The binder covered a surface of helices, strands and loops on its target, a (2Fe-2S)-binding protein from the Terrabacteria group. This surface mixed hydrophobic side chains with charged ones and exposed backbone.

Target sequence: MSEIREIKVKVNGEWVTGLVKPGMTLLRFLRDNGFTEVKKGCGAGECGACTVLLDGDAITSCLVLALQADGREVVTIKKKDDPLLEALKEAFVSHGAAQCGFCTPDMIMTAKWLLHENPRPTRDDIRDALSGNLCRCTGYQKIVDAIEYVSRDL

Starting binder sequence: GYRRILRSYERRIPFFGRYAARRFVRQLLWTARSMEELLDRGYALDPEFVEFHYDLARLFYDTVGGRSPDLARQLREAMRIIDRVRRRMRQ

Predicted starting complex, target first:
């Protein structure tokens, strides 16, 4: 409304400037600025695509304000030249962990966060970290297998 | 809306493991602190967003706060901050 403000957010290594209203979510800001790989999956158990990293922390972008990201860095699944994201994407494919792909971005971003928090997670640690994520198509075992595989090469 | 999101979390939070709970509680506390900072900087906040986050923090507190003193402390702090934000918005 009359409180439109300009923010700058570093997204996947590049600064993005945009105008935001006080109530605009980070998800909406990202999608409005061309980062449509971040998908609305909020609320009703449909969340599989709105997780991003904000200054290295895994966050639910539909529940965070765009204003909170001003001057901060966002990483989406489309970040280039990120070896860990590339390894995770490849492992998800090779282990059959990305059947329909709807929940895949959320699982990968959570995995990236987990591996920074604990580079050598047990399978139970991986299941624990994913317990806040929903998957409709792919069994969690294949996802756990893919993440464990990547962790061995760190 | 936010009511639907809150109902979804109500069903899911009991099954969150310690990593998931820690991640979400950290997000909740950080968001609470950011709300207060935004008010200090002269930004207007959406009342529905503020109330939703209070309700969500309370839901986490009631569901997982008993698992860890650290989780309980963070959630109490988040609720305390959001209460201050609510009071300032009414003034």
């Amino acid at each position: 409304m009359s409180e439109i403000r300009e923010i700058k957010v570093k997204v996947n290594g590049e600064w993005v400037t945009g105008l935001v209203k006080p109530g605009m979510t980070l998800l909406r800001f990202l999608r409005d600025n061309g980062f449509t790989e971040v998908k609305k999956g909020c609320g009703a158990g449909e969340c599989g695509a709105c997780t991003v990293l904000l200054d290295g922390d895994a966050i639910t972008s539909c529940l965070v304000l765009a204003l909170q990201a001003d001057g901060r860095e966002v990483v989406t699944i489309k970040k280039k030249d990120d070896p860990l994201l590339e390894a995770l994407k490849e492992a998800f494919v090779s282990h059959g962990a990305a059947q329909c792909g709807f929940c895949t971005p959320d699982m990968i971003m959570t995995a990236k966060w987990l591996l920074h928090e604990n580079p050598r997670p047990t399978r139970d640690d991986i299941r624990d970290a994913l317990s806040g994520n929903l998957c409709r198509c792919t069994g969690y075992q294949k996802i756990v297998d893919a993440i464990e595989y990547v962790s061995r090469d760190l | 809306g936010y009511r639907r999101i809150l109902r979804s979390y109500e069903r899911r939070i009991p099954f969150f493991g310690r990593y998931a709970a820690r991640r979400f509680v950290r997000q909740l506390l950080w968001t609470a602190r950011s709300m207060e900072e935004l008010l200090d900087r002269g930004y207007a906040l959406d009342p529905e967003f503020v109330e939703f986050h209070y309700d969500l923090a309370r839901l986490f507190y009631d569901t997982v706060g008993g698992r860890s003193p650290d989780l309980a402390r963070q959630l109490r702090e988040a609720m305390r901050i959001i209460d201050r934000v609510r009071r300032r918005m009414r003034q």

The 91-residue minibinder lay against it mainly through its second helix. All structures and outcomes here were computed, with each predicted interface scored rather than measured. Every variant made one change to the parent sequence, the best binder up to that point.

## Variant 1: p.Arg11Leu

Arg11, in the binder's first helix, had no steady contact with the target. With leucine there, the variant was equivalent to the parent sequence by the score. Leucine made no lasting contact either, so the position probably contributed little.

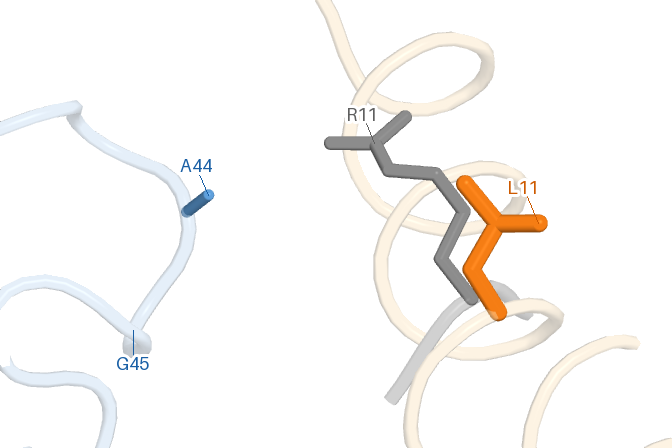
The p.Arg11Leu change near target Ala44 and Gly45, with the old side chain gray, the new one orange and target residues blue. These views use one predicted model apiece and draw its polar contacts as dashes; the text goes by what most predictions agree on, which may be fewer bonds.

## Variant 2: p.Arg26Ala

In the second helix, binder Arg26 formed salt bridges with target Asp57 and Glu117. Shortening it to alanine left the score about level. Alanine made no steady target contact, suggesting that both bridges were dispensable, as solvent-exposed charge pairs often are.

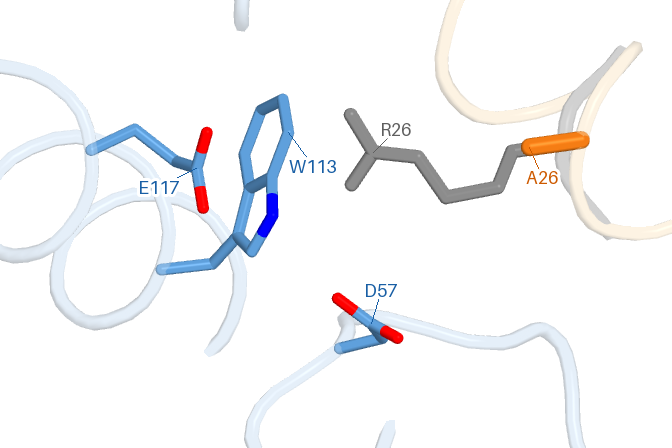
The p.Arg26Ala change with target Asp57, Trp113 and Glu117.

## Variant 3: p.Ala20Asn

Binder Ala20, early in the second helix, only grazed target Asp128, Ala129, Ser131 and Gly132. The asparagine variant was neither superior nor inferior by the score. It hydrogen-bonded to Ser131 and, through its backbone, to Asp128, while binder Tyr9 and Gln27 also gained bonds. Binder Arg12 and Phe16 lost their hold around target Gly132, perhaps cancelling those gains.

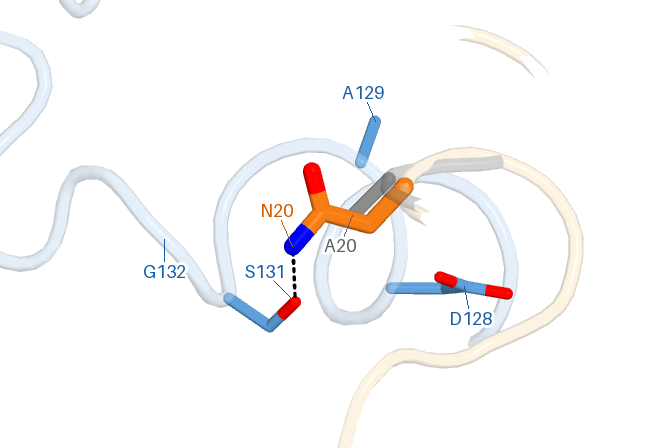
The p.Ala20Asn change with target Asp128, Ala129, Ser131 and Gly132.

## Variant 4: p.Arg12Tyr

From the first helix, binder Arg12 hydrogen-bonded to the backbone of target Gly132 and packed against Leu134. Tyrosine proved comparable by the score. It lost the bond but stayed against Leu134, joined by binder Phe16, so packing may have been enough here.

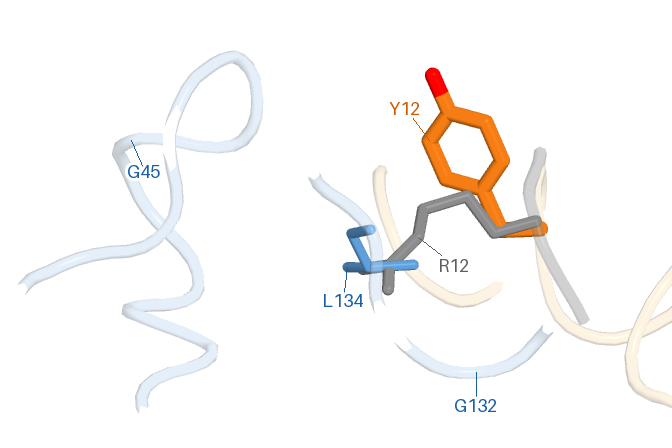
The p.Arg12Tyr change with target Gly45, Gly132 and Leu134.

## Variant 5: p.Ala20Gln

Glutamine replaced binder Ala20, which lightly brushed target Asp128, Ala129, Ser131 and Gly132. The score hardly moved. The longer side chain also skimmed target Asn133 but apparently found no firm partner, and binder Arg12 came away from target Leu134.

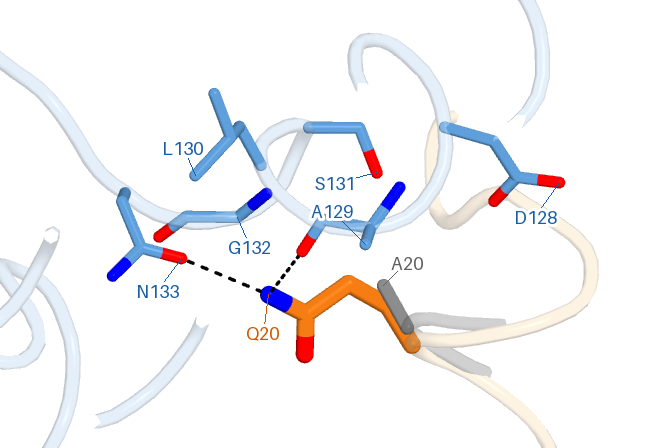
The p.Ala20Gln change beside target residues Asp128 through Asn133.

## Variant 6: p.Arg26Tyr

This change put an aromatic ring in place of binder Arg26, the partner of target Asp57 and Glu117. By the score, the variant matched the parent sequence. Tyrosine packed against Asp57 and hydrogen-bonded to it, while binder Arg12 lost its packing on target Leu134. As with alanine, positive charge seemed optional.

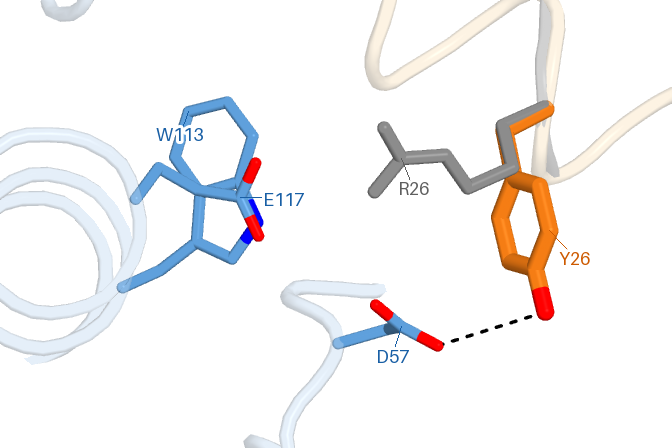
The p.Arg26Tyr change with target Asp57, Trp113 and Glu117.

## Variant 7: p.Arg12Val

Valine took the place of binder Arg12, which bonded to the backbone of target Gly132 and rested on Leu134. The two sequences were on a par by the score. Like tyrosine, valine kept only the Leu134 contact, suggesting that a small hydrophobic group sufficed.

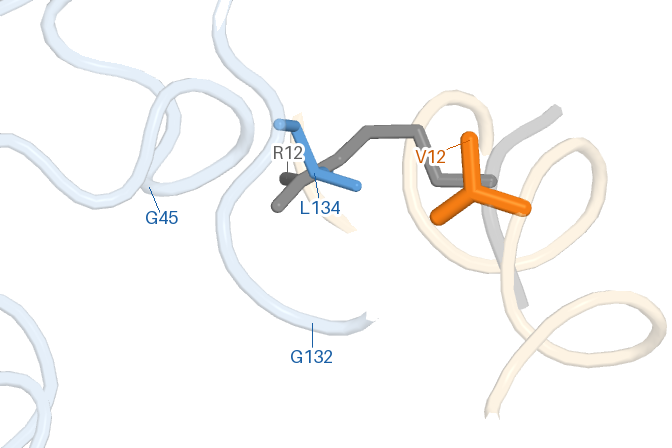
The p.Arg12Val change with target Gly45, Gly132 and Leu134.

## Variant 8: p.Gln27Arg

Midway along the second helix, binder Gln27 packed against target Ile59 and Val64 and hydrogen-bonded to the backbone of Thr60. The arginine variant was inferior by the score. Only the Ile59 contact survived, and binder Arg12 lost its bond to target Gly132. A long, charged side chain probably suited this partly hydrophobic site poorly, giving up contacts without replacing them.

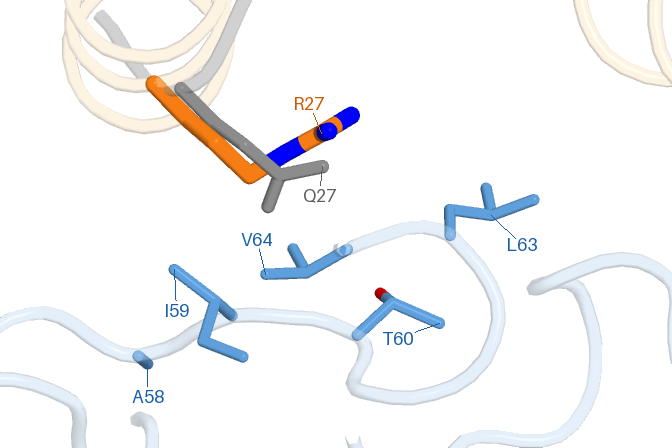
The p.Gln27Arg change with target Ile59, Thr60 and Val64.

## Variant 9: p.Gln27Phe

Binder Gln27, with its bond to target Thr60 and its packing on Ile59 and Val64, became phenylalanine. The result was level with the parent sequence by the score. The ring could not make that bond but packed against target Ile59, Leu63 and Val64. Binder Arg4, Arg11 and Arg12 also gained polar contacts with target Cys42, Glu46 and Gly45, respectively. These additions may have offset the loss.

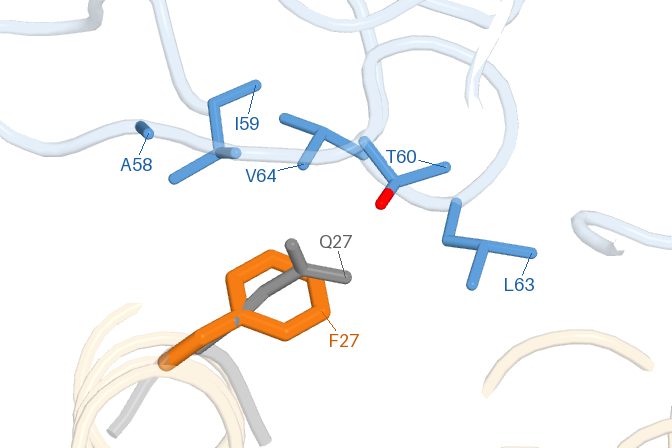
The p.Gln27Phe change with target Ile59, Thr60, Leu63 and Val64.

## Variant 10: p.Gly17Asn

Binder Gly17, in the loop before the second helix, made a backbone hydrogen bond to target Ser131. Asparagine brought no appreciable difference in the score. Its backbone bonded instead to target Asp128, against which it also packed, and binder Arg23 gained a bond to target Thr51. The loop seemed to trade one anchor for a similar one.

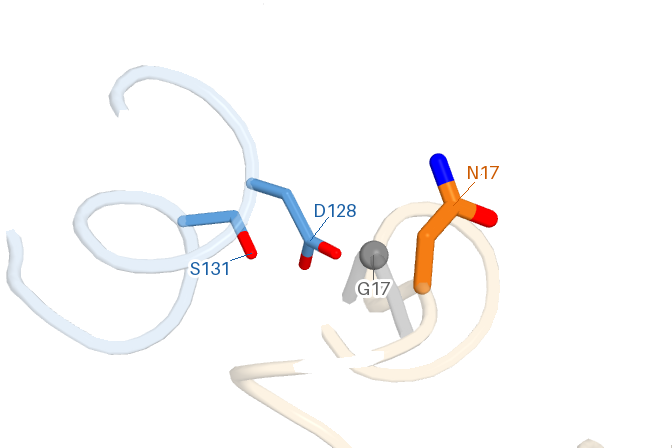
The p.Gly17Asn change with target Asp128 and Ser131.

## Variant 11: p.Ile5Arg

In the first helix, binder Ile5 packed against target Leu63. The score rated arginine about equal. It lay against target Gly45 instead, while binder Phe16 gained packing on target Ser131 and binder Arg22 lost its salt bridge to target Glu117. Several other binder residues touched Leu63 in the parent sequence, which may have made isoleucine expendable.

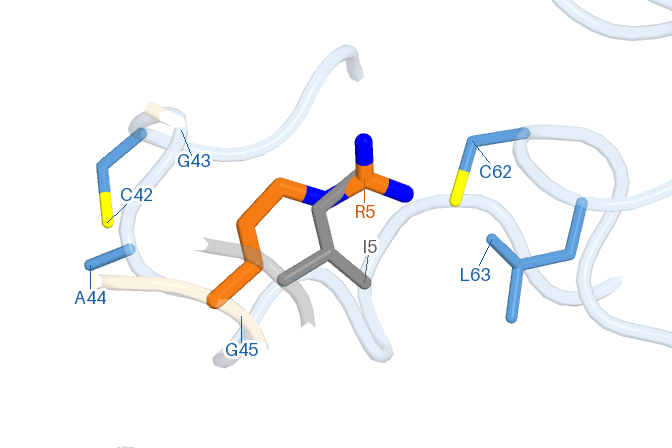
The p.Ile5Arg change with target Gly45 and Leu63.

## Variant 12: p.Trp30Phe

Binder Trp30, in the second helix, rested on target Leu54 and Arg72. Phenylalanine was superior by the score, and this variant became the parent sequence. The smaller ring kept both contacts and added target Gln68. Binder Arg23 gained a hydrogen bond to target Thr51, and binder Gln27 gained another to target Thr60. Less bulk may have let the helix settle more snugly.

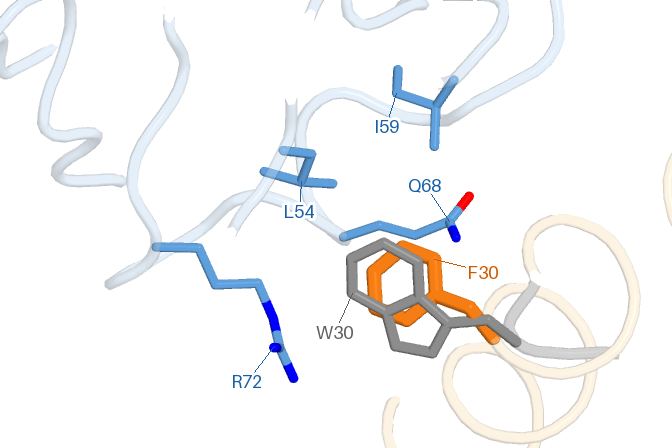
The p.Trp30Phe change with target Leu54, Gln68 and Arg72.

## Variant 13: p.Arg26Lys

In the new parent sequence, binder Arg26 still bridged target Asp57 and Glu117. Exchanging it for lysine gave an equivalent variant by the score. Lysine packed and paired with Asp57 alone. Binder Phe24 and Tyr43 gained contacts, while binder Arg23 and Gln27 each lost a bond to target Thr60. The position again appeared permissive.

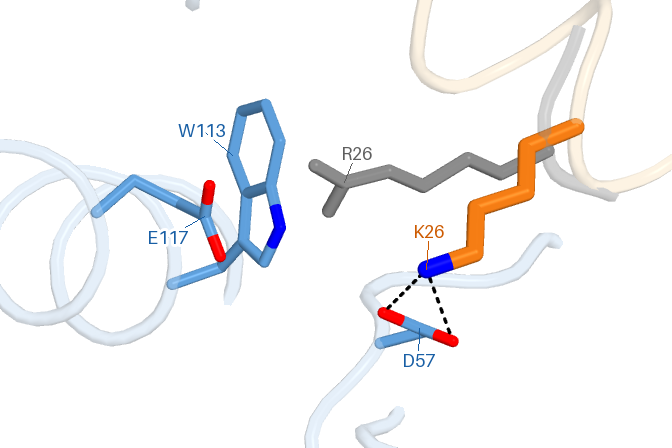
The p.Arg26Lys change with target Asp57, Trp113 and Glu117.

## Variant 14: p.Gln27His

Binder Gln27 now packed against target Ile59, Thr60 and Val64, bonding to both the backbone and side chain of Thr60. Histidine was far inferior by the score. It still touched Ile59 and Val64 but lost Thr60 entirely. Binder Arg23 also lost its bonds to target Thr51 and Thr60, and binder Arg22 its bridge to target Glu117. The polar ring seemed to disrupt this network without offering phenylalanine's broader packing, though the two were tried in different parent sequences.

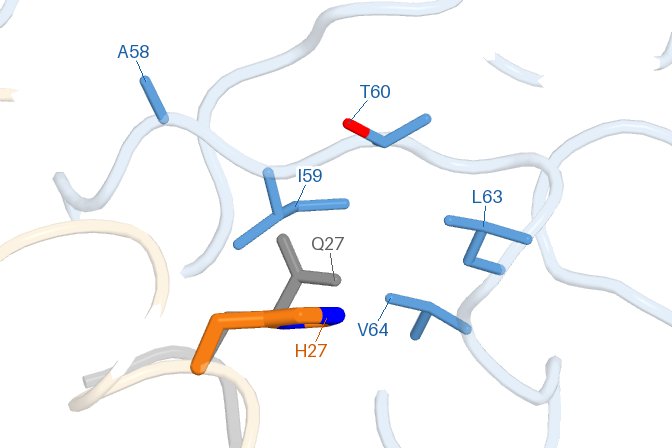
The p.Gln27His change with target Ile59, Thr60 and Val64.

## Variant 15: p.Thr31Val

Binder Thr31, in the second helix, packed against target Gln68 and hydrogen-bonded to it. By the score, valine was superior, and it was carried forward alongside Phe30. Valine bonded to Gln68 through its backbone. Binder Arg22 gained packing on target Trp113, while binder Gln27 lost target Val64. These contacts did not clearly explain the gain, though a methyl in place of a hydroxyl may have been easier to bury.

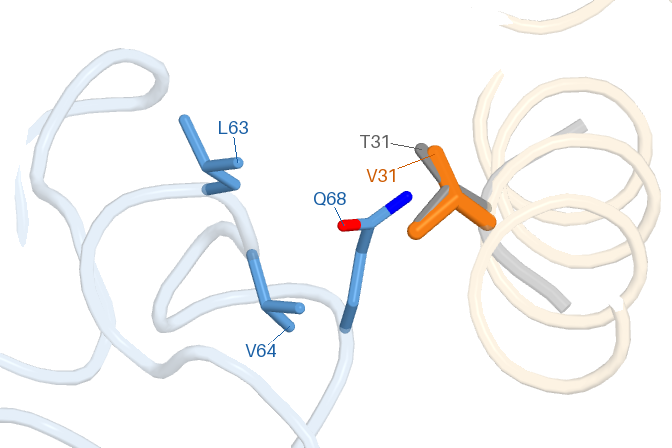
The p.Thr31Val change with target Leu63, Val64 and Gln68.

## Variant 16: p.Ser34Thr

One helical turn further on, binder Ser34 lay against target Gln68. Threonine left the score essentially unchanged. It kept that packing and added a hydrogen bond to Gln68. Binder Arg4 gained a salt bridge to target Glu46, but binder Arg23 lost its bond to target Thr51, so the effects may have balanced.

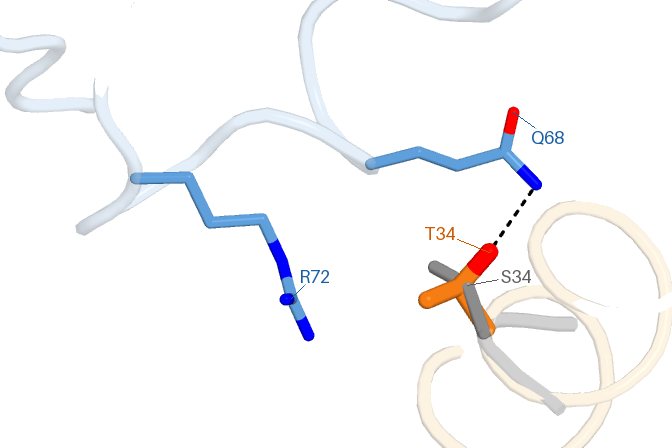
The p.Ser34Thr change with target Gln68 and Arg72.

## What the predictions favored

The best design carried p.Trp30Phe + p.Thr31Val. It was far superior to the starting binder by the score, and its interface was predicted with confidence.

Final binder sequence: GYRRILRSYERRIPFFGRYAARRFVRQLLFVARSMEELLDRGYALDPEFVEFHYDLARLFYDTVGGRSPDLARQLREAMRIIDRVRRRMRQ

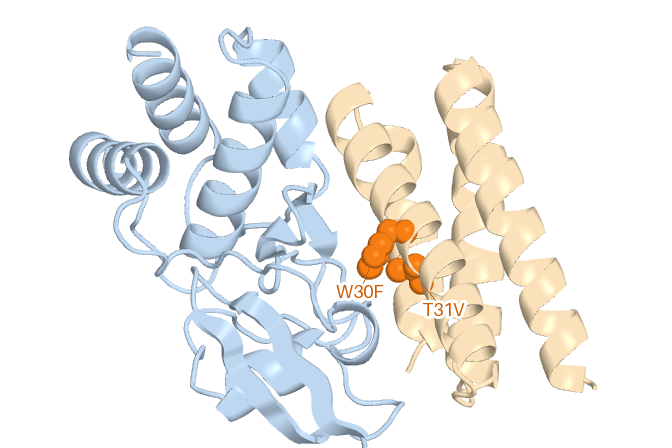
The final complex, with the target pale blue, the binder pale orange and the changed side chains as orange spheres.

The modelled interface rested mainly on the binder's second helix. Binder Tyr19 lay among target Trp113, Leu114, Asn118, Asp125, Asp128 and Ala129, and binder Arg23 bonded to target Thr51 and Thr60. Binder Arg18, Arg22 and Arg41 paired with acidic target residues, while binder Tyr9, Leu38, Tyr43, Phe49 and Phe52 covered target Leu63, Leu65 and Leu67. None of these was varied, so their importance was inferred from contacts alone.

The predictions favored a compact aromatic ring at binder position 30, against target Leu54, Gln68 and Arg72, and a small hydrophobic side chain at 31. At binder position 27 they favored keeping glutamine bonded to target Thr60, tolerated phenylalanine, and argued against arginine and especially histidine. Binder positions 5, 11, 12, 17, 20, 26 and 34 accepted the replacements tried without benefit, even when these added hydrogen bonds. Predicted binding responded most to the fit at binder positions 27, 30 and 31.